An arginine stands at the edge of a hydrophobic patch on this anti-sigma factor antagonist from an unclassified Prevotella, offering a partner both a long flank to lie against and a charged tip to pair with. The designs discussed here are minibinders of 93 residues. All structures are models, and all effects on binding are predictions drawn from them, with nothing measured.

Target sequence, possibly one domain of the protein: MDFEVYQIGEQLDSFNSQEVQDGIKAIMDKGSNVVIDMTACDYISSTGLRVLLYSKKVTAAKGLNLYLVGVRDKVKDVMEVTGFNTFFESFSTMEECMEKVKE

Starting binder: GNEEESEKEEVLMDLLELFLDVVDDIGEEAPDGLSPEEQKILYKVLYRFLKRFLKENPPEDEDKEAYVRSFKRYLKENSDEIVEEFLEELRRR

Structure prediction before any mutation:
Amino acid sequence: MDFEVYQIGEQLDSFNSQEVQDGIKAIMDKGSNVVIDMTACDYISSTGLRVLLYSKKVTAAKGLNLYLVGVRDKVKDVMEVTGFNTFFESFSTMEECMEKVKE
Amino acid sequence: GNEEESEKEEVLMDLLELFLDVVDDIGEEAPDGLSPEEQKILYKVLYRFLKRFLKENPPEDEDKEAYVRSFKRYLKENSDEIVEEFLEELRRR
């Protein structure tokens, strides 16, 4: 299975959302499955949540897989209170994610 | 089958986009914006309204665009209650 990793920096918000969306789009345009590495990410805004929805919608439409890695602390809280966590397969570590994708 | 569940998930994601539109609208009306904690409270309030809508209006298979439009209408019709619940939750802090 072909997977490409896109790493989010310290935040996902209106300052970088277009860049992040473009980077994820480039992966999806190649036909690769997507891993969004949020291990370094401490904050997500509503604009950031829209990037995750976009990524999920497009991967689903293309028959690609989308996984999140390292969702924690404040970002985890936001995703839980919004119900977003129910739409994404998420792993605490990249190692766990890679074990899933090898199956 | 799997296409039916994929279509239901797509509808739910469309509902979440409308949910985020309301978050943004309320945030723009706040004179100093909403703090991250206030935004989290607003998310929690809106998620309660989303869950009520889904319980009262279970998704059907036939007209997902009409279903999404009905949620948009629901949010507009309940806008005063959404704001009132949000403000009440803020006062508890």

That arginine is the target's Arg50. The binder's first helix crosses it and the target's Leu49, Leu53, Phe84 and Phe87, and brings acidic side chains to Arg50, Lys56 and Lys57. Its second helix covers the target's stretch from Asp77 to Gly83. Each step makes one or two swaps in the incumbent, the best binder so far, and is judged against it.

## Step 1: Phe19Met

The binder's Phe19, on the first helix, rests against the target's Thr82. Methionine here is predicted to leave binding about the same, so the incumbent stays. Met19 only grazes Thr82, and the binder's Tyr43 loses touch with the target's Val81, suggesting that neither contact is critical.

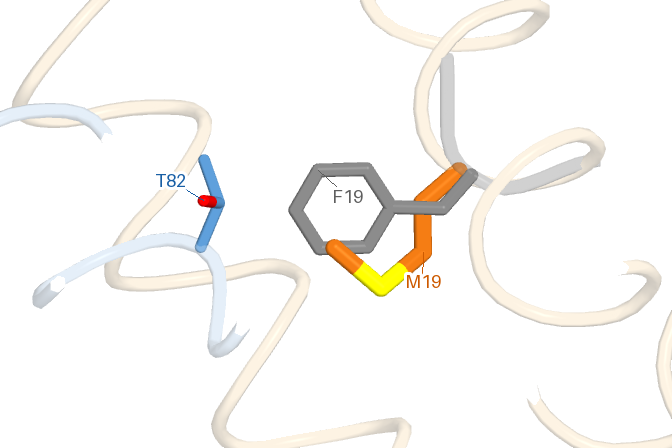
Phe19Met beside the target's Thr82, with the old side chain gray, the new one orange and target residues blue. Here and below, any dashes link polar atoms that lie close in one sampled model; the text goes by what most predictions agree on, which may be fewer bonds.

## Step 2: Leu12Gln

Leu12, on the binder's first helix, lies against the target's Phe87. The swap to glutamine is predicted to weaken binding and is dropped. Gln12 still reaches the ring, but a polar amide probably makes a poorer cover for it than leucine's hydrocarbon.

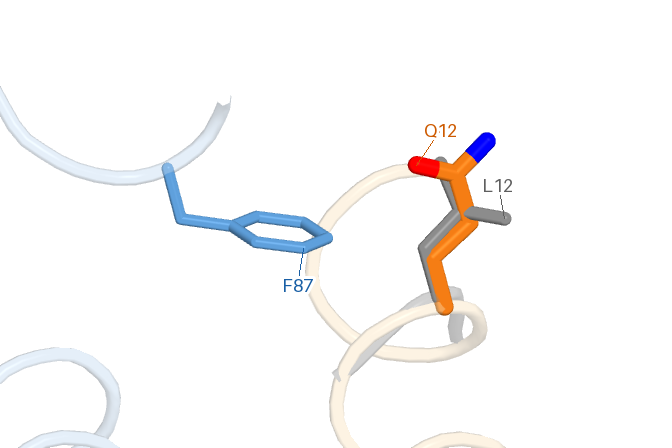
Leu12Gln next to the target's Phe87.

## Step 3: Tyr47Leu

On the binder's second helix, Tyr47 spreads over the target's Val81, Thr82 and Gly83. With leucine, predicted binding hardly changes, and tyrosine stays. Leu47 merely brushes Val81 and Thr82, so the ring's broader coverage seems to add little.

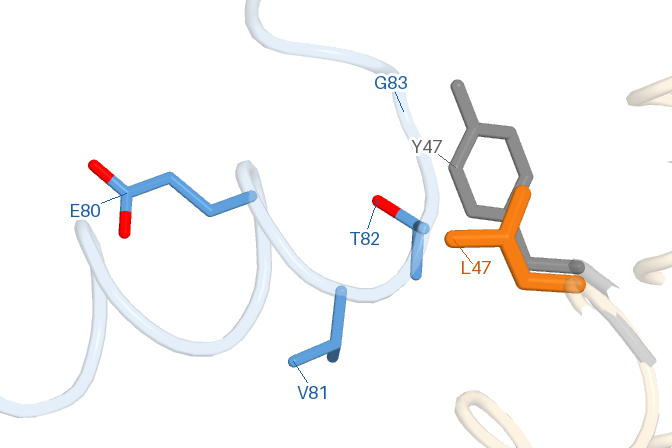
Tyr47Leu with the target's Glu80, Val81, Thr82 and Gly83.

## Step 4: Leu20Asn

The binder's Leu20, on the first helix, nestles against the target's Leu49 and Arg50, and a backbone hydrogen bond also links it to Arg50. Asparagine is predicted to impair binding severely and is rejected. The variant has no reliable modelled pose. A short, polar side chain would plausibly leave this nonpolar surface poorly covered.

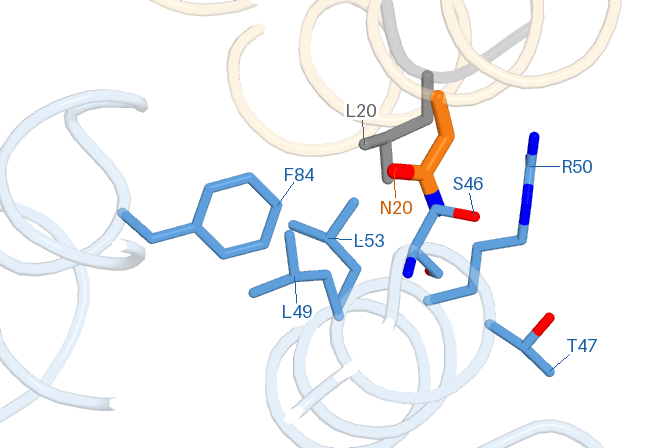
Leu20Asn laid onto the earlier design's pose, near the target's Leu49, Arg50 and Phe84.

## Step 5: Gly27Ile

Gly27, farther along the binder's first helix, has no lasting contact with the target. Isoleucine is predicted to improve binding, and this variant becomes the incumbent. Ile27 has no lasting contact either, so the interface does not explain the gain. Replacing a flexible glycine may steady the helix or its packing within the binder.

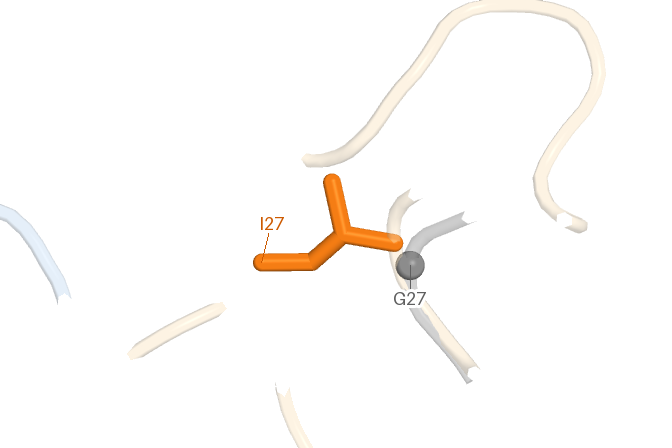
Gly27Ile, with no target residue close enough to be drawn.

## Step 6: Glu17Lys and Tyr47Phe

The binder's Glu17, on the first helix, leans on the target's Leu53 and forms a salt bridge with Lys57, while its Tyr47 covers the target's Thr82 and Gly83. Together the swaps are predicted to weaken binding greatly, and both are discarded. No dependable pose emerges. Placing a lysine opposite Lys57 is the likelier cause, since leucine was tolerated at 47, but neither swap is tested alone.

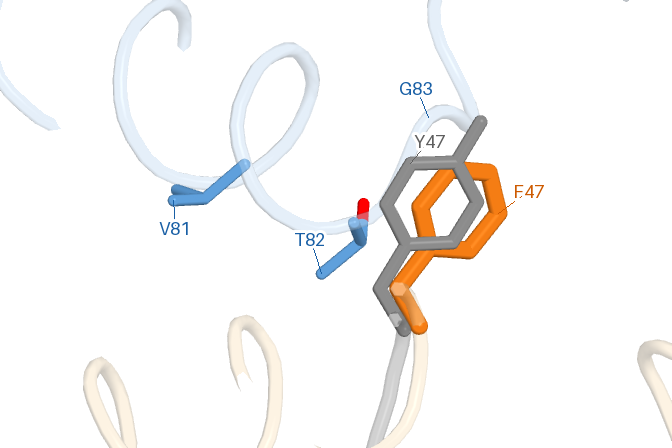
Tyr47Phe beside the target's Val81, Thr82 and Gly83.

## Step 7: Lys40Asn

Lys40, on the binder's second helix, makes a salt bridge with the target's Asp77. Asparagine is predicted to impair binding, so lysine remains. Asn40 only skims the target's Asp77, Val78 and Val81, apparently lacking both the reach and the charge to replace the ion pair.

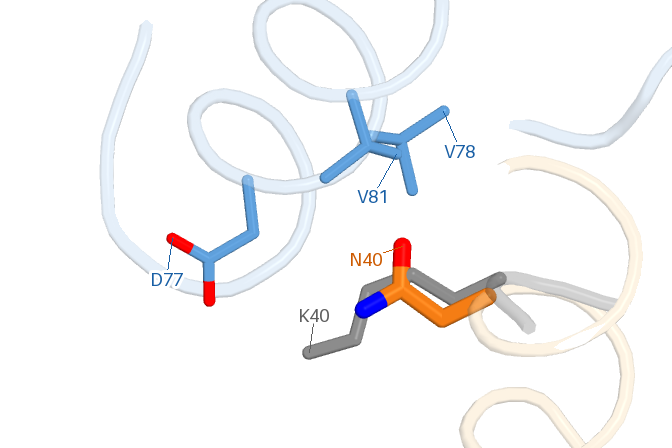
Lys40Asn facing the target's Asp77, Val78 and Val81.

## Step 8: Leu12Ala and Leu20Arg

The binder's Leu12 touches the target's Phe87, and its Leu20 sits against the target's Ser46, Leu49 and Arg50. This pair is predicted to impair binding sharply and is not kept. The complex cannot be modelled with confidence. Alanine would cover less of Phe87, and arginine would bring positive charge up to Arg50; either or both could be responsible.

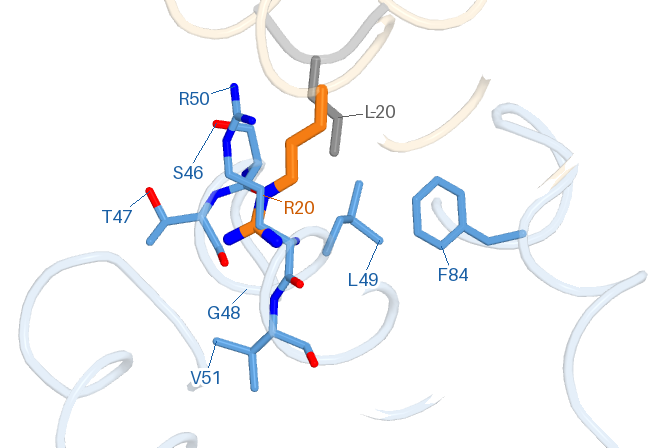
Leu20Arg overlaid on the earlier design's pose, near the target's Ser46, Leu49, Arg50 and Phe84.

## Step 9: Leu20Gln

Here the binder's Leu20 alone gives up its place against the target's Ser46, Leu49 and Arg50. Glutamine is predicted to weaken binding drastically, and leucine stays. Again the pose is uncertain. Glutamine is longer than asparagine yet also fares badly, which points to polarity as the shared problem.

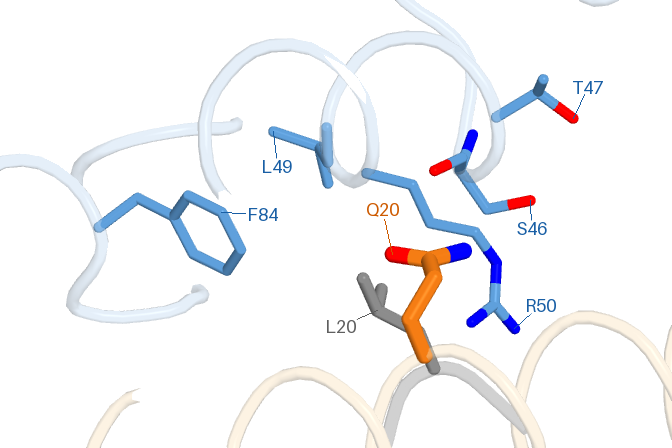
Leu20Gln placed on the earlier design's pose, among the target's Ser46, Leu49, Arg50 and Phe84.

## Step 10: Tyr43Arg and Lys44Arg

On the second helix, the binder's Tyr43 lies across the target's Val78, Val81 and Thr82, and its Lys44 touches Val81. The two arginines are predicted to impair binding heavily, and the incumbent stands. No trustworthy pose is found. Trading an aromatic ring for a charge on a largely nonpolar surface is the more radical change, though the pairing prevents a firm assignment.

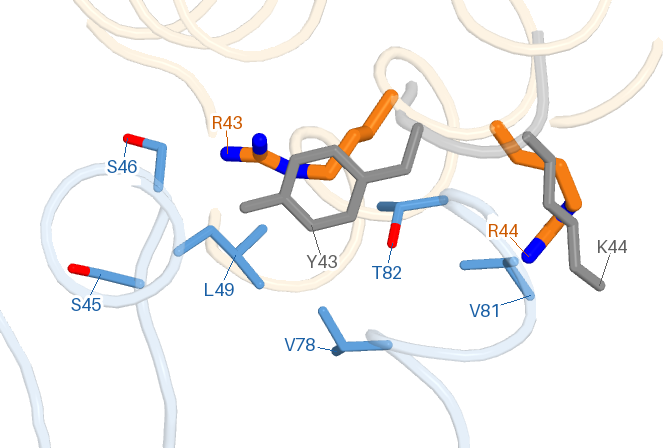
Tyr43Arg and Lys44Arg laid onto the earlier design's pose, near the target's Leu49, Val78, Val81 and Thr82.

## Step 11: Leu16Ser

Leu16, on the binder's first helix, presses against the target's Phe84 and Phe87. Serine is predicted to strengthen binding and is carried forward. Ser16 still touches both rings, and the binder's Leu20 now reaches Phe84 too. A polar residue is surprising here, but its small size may matter more, letting the helix settle closer.

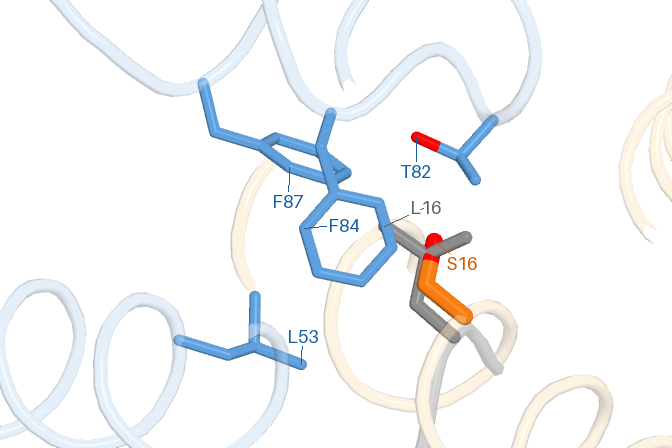
Leu16Ser with the target's Leu53, Thr82, Phe84 and Phe87.

## Step 12: Met13Leu and Lys44Arg

The binder's Met13, on the first helix, contacts the target's Leu53, Lys56, Lys57 and Phe87, while its Lys44 now only grazes Val81. The combination is predicted to improve binding, and both swaps enter the incumbent.

Leu13 keeps the target's Lys56, Lys57 and Phe87 but leaves Leu53, which the binder's Ser16 picks up. The binder's Lys40 gains the target's Val78, and Arg44 remains marginal. Leucine may fit more snugly, but the credit cannot be divided. Arginine at 44 is tolerable here, which casts further suspicion on Tyr43Arg in step 10.

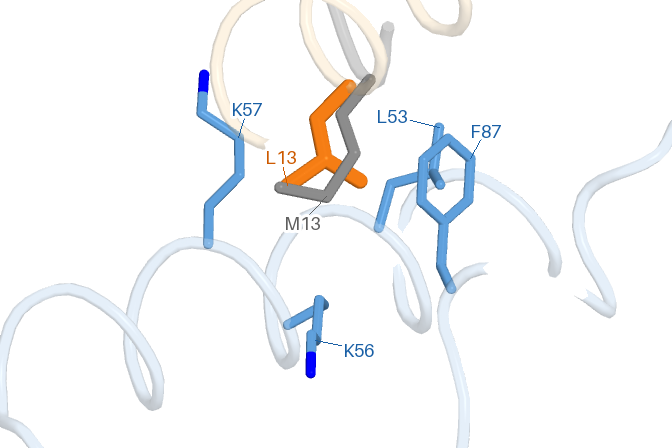
Met13Leu against the target's Leu53, Lys56, Lys57 and Phe87.

## Step 13: Ser16Leu

The binder's Ser16 now touches the target's Leu53, Phe84 and Phe87. Restoring leucine is predicted to weaken binding, so serine stays. Leu16 meets both rings but not Leu53. The binder's Leu13 and Glu17 regain the target's Leu53 and its Tyr47 regains Val81, yet Leu20 loses Phe84. That last contact comes and goes with serine, supporting the idea that bulk at 16 holds Leu20 away.

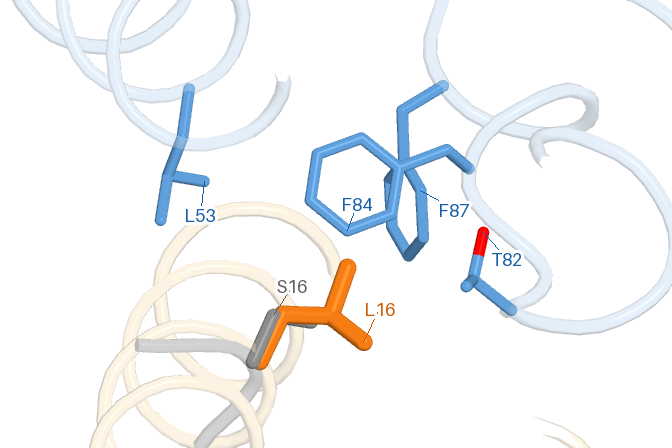
Ser16Leu beside the target's Leu53, Thr82, Phe84 and Phe87.

## Step 14: Tyr47Trp

The binder's Tyr47 rests on the target's Thr82 and Gly83. Tryptophan is predicted to impair binding and is set aside. Trp47 touches the same residues, so the contacts give no clear reason. As the smaller leucine was tolerated, the larger ring may simply fit awkwardly.

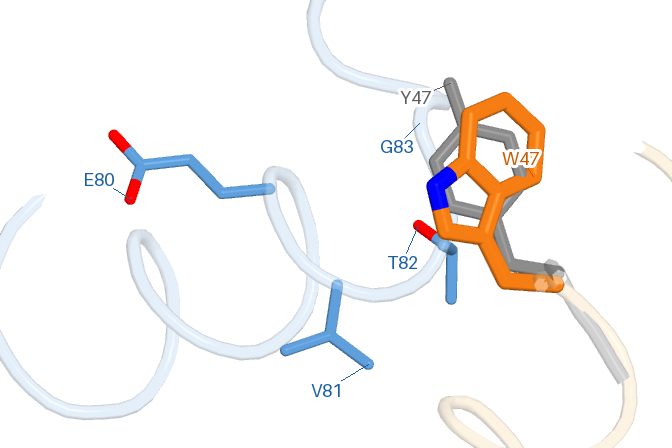
Tyr47Trp over the target's Glu80, Val81, Thr82 and Gly83.

## Step 15: Glu9Phe and Glu17Tyr

On the binder's first helix, Glu9 and Glu17 form salt bridges with the target's Lys56 and Lys57, respectively. The aromatic pair is predicted to weaken binding, and the glutamates remain. Phe9 lies against the target's Lys56 and Phe87. Tyr17 meets its Leu53 and hydrogen bonds to its backbone at Tyr54, while the binder's Ser16 loses Leu53. The new contacts seemingly do not repay the lost charge pairing.

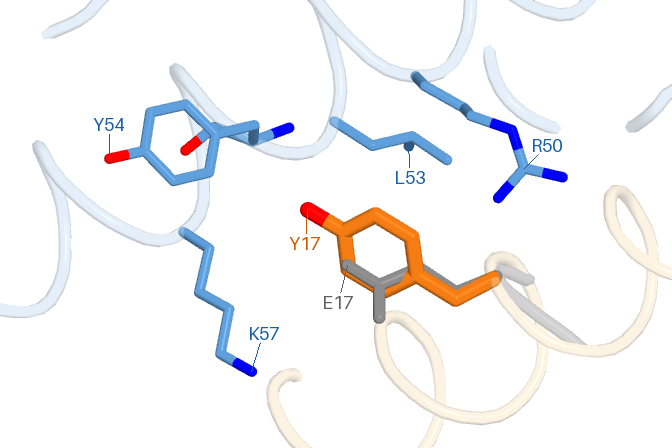
Glu17Tyr near the target's Arg50, Leu53, Tyr54 and Lys57.

## Step 16: Leu13His

The binder's Leu13 sits against the target's Lys56, Lys57 and Phe87. Histidine is predicted to impair binding profoundly and is not retained. The model yields no convincing pose. Methionine and leucine both suit this spot, so a rigid, polar ring probably matches the lysine stems and phenyl ring poorly.

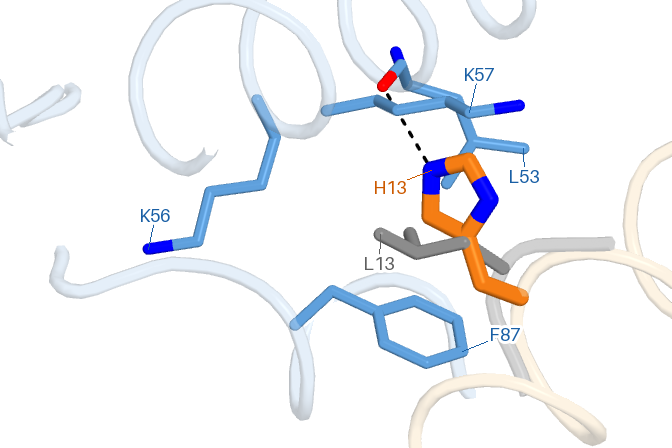
Leu13His with the target's Leu53, Lys56, Lys57 and Phe87.

## Step 17: Glu9Phe

The binder's Glu9, paired with the target's Lys56, is now replaced on its own. Phenylalanine is again predicted to weaken binding, leaving the incumbent in place. Phe9 contacts Lys56 and Phe87 as before, so the salt bridge appears worth more than this packing. The swap could account for step 15, leaving the effect of Tyr17 unresolved.

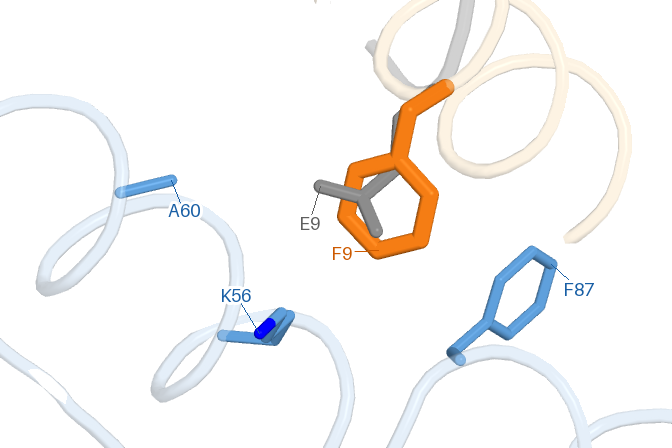
Glu9Phe beside the target's Lys56, Ala60 and Phe87.

## Step 18: Pro36Ala

Pro36, on the binder's second helix, touches the target's own Tyr43, a loop residue. Alanine is predicted to make little difference to binding, and proline stays. Ala36 barely reaches the ring, suggesting that this peripheral contact contributes little.

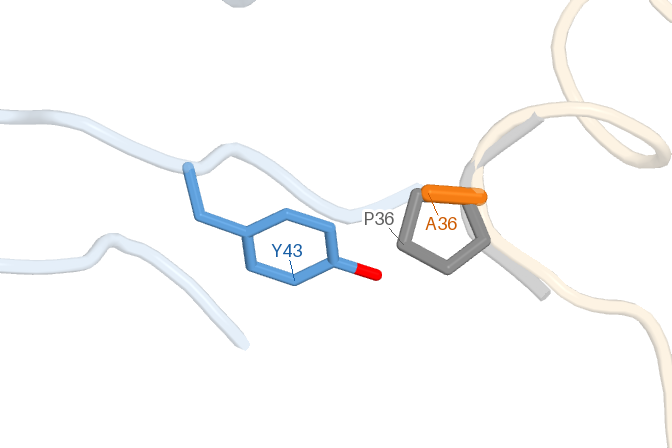
Pro36Ala next to the target's Tyr43.

## The resulting design

The best design is the incumbent from step 12, carrying Met13Leu, Leu16Ser, Gly27Ile and Lys44Arg. It is predicted to bind far better than the starting binder, with a confidently modelled interface.

Final binder: GNEEESEKEEVLLDLSELFLDVVDDIIEEAPDGLSPEEQKILYRVLYRFLKRFLKENPPEDEDKEAYVRSFKRYLKENSDEIVEEFLEELRRR

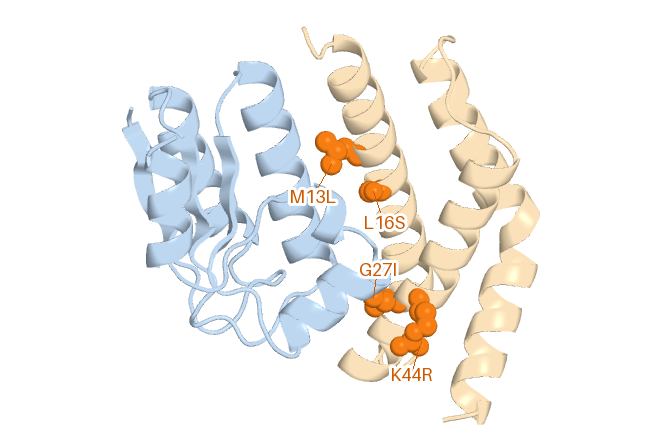
The whole final complex, with the target pale blue, the binder pale orange and side chains that differ from the start shown as orange spheres.

## What this target wants

The predictions favor a nonpolar center with carefully chosen bulk. On the binder, that means leucine at 20 against the target's Leu49, Arg50 and Phe84, and aliphatic side chains at 12 and 13 around its Phe87. Between them, small serine does better than leucine at 16. The binder's Tyr43, over the target's Val78, Val81 and Thr82, also looks worth keeping, although it was changed only in a pair.

Around this center, the predictions favor complementary charges: the binder's Glu9 for the target's Lys56, and its Lys40 for Asp77. The models also pair the binder's Asp14 and Glu17 with Lys57, and its Asp21 and Asp24 with Arg50, though none of these was tested alone. Binder positions 19, 36 and 47 tolerate somewhat smaller nonpolar residues, and isoleucine is preferred to glycine at 27 without any steady target contact.

The changes to avoid, on these predictions, are polar side chains at 12, 13 or 20, tryptophan at 47, the loss of the salt bridges at 9 or 40, and probably any positive charge facing the target's Arg50 or Lys57.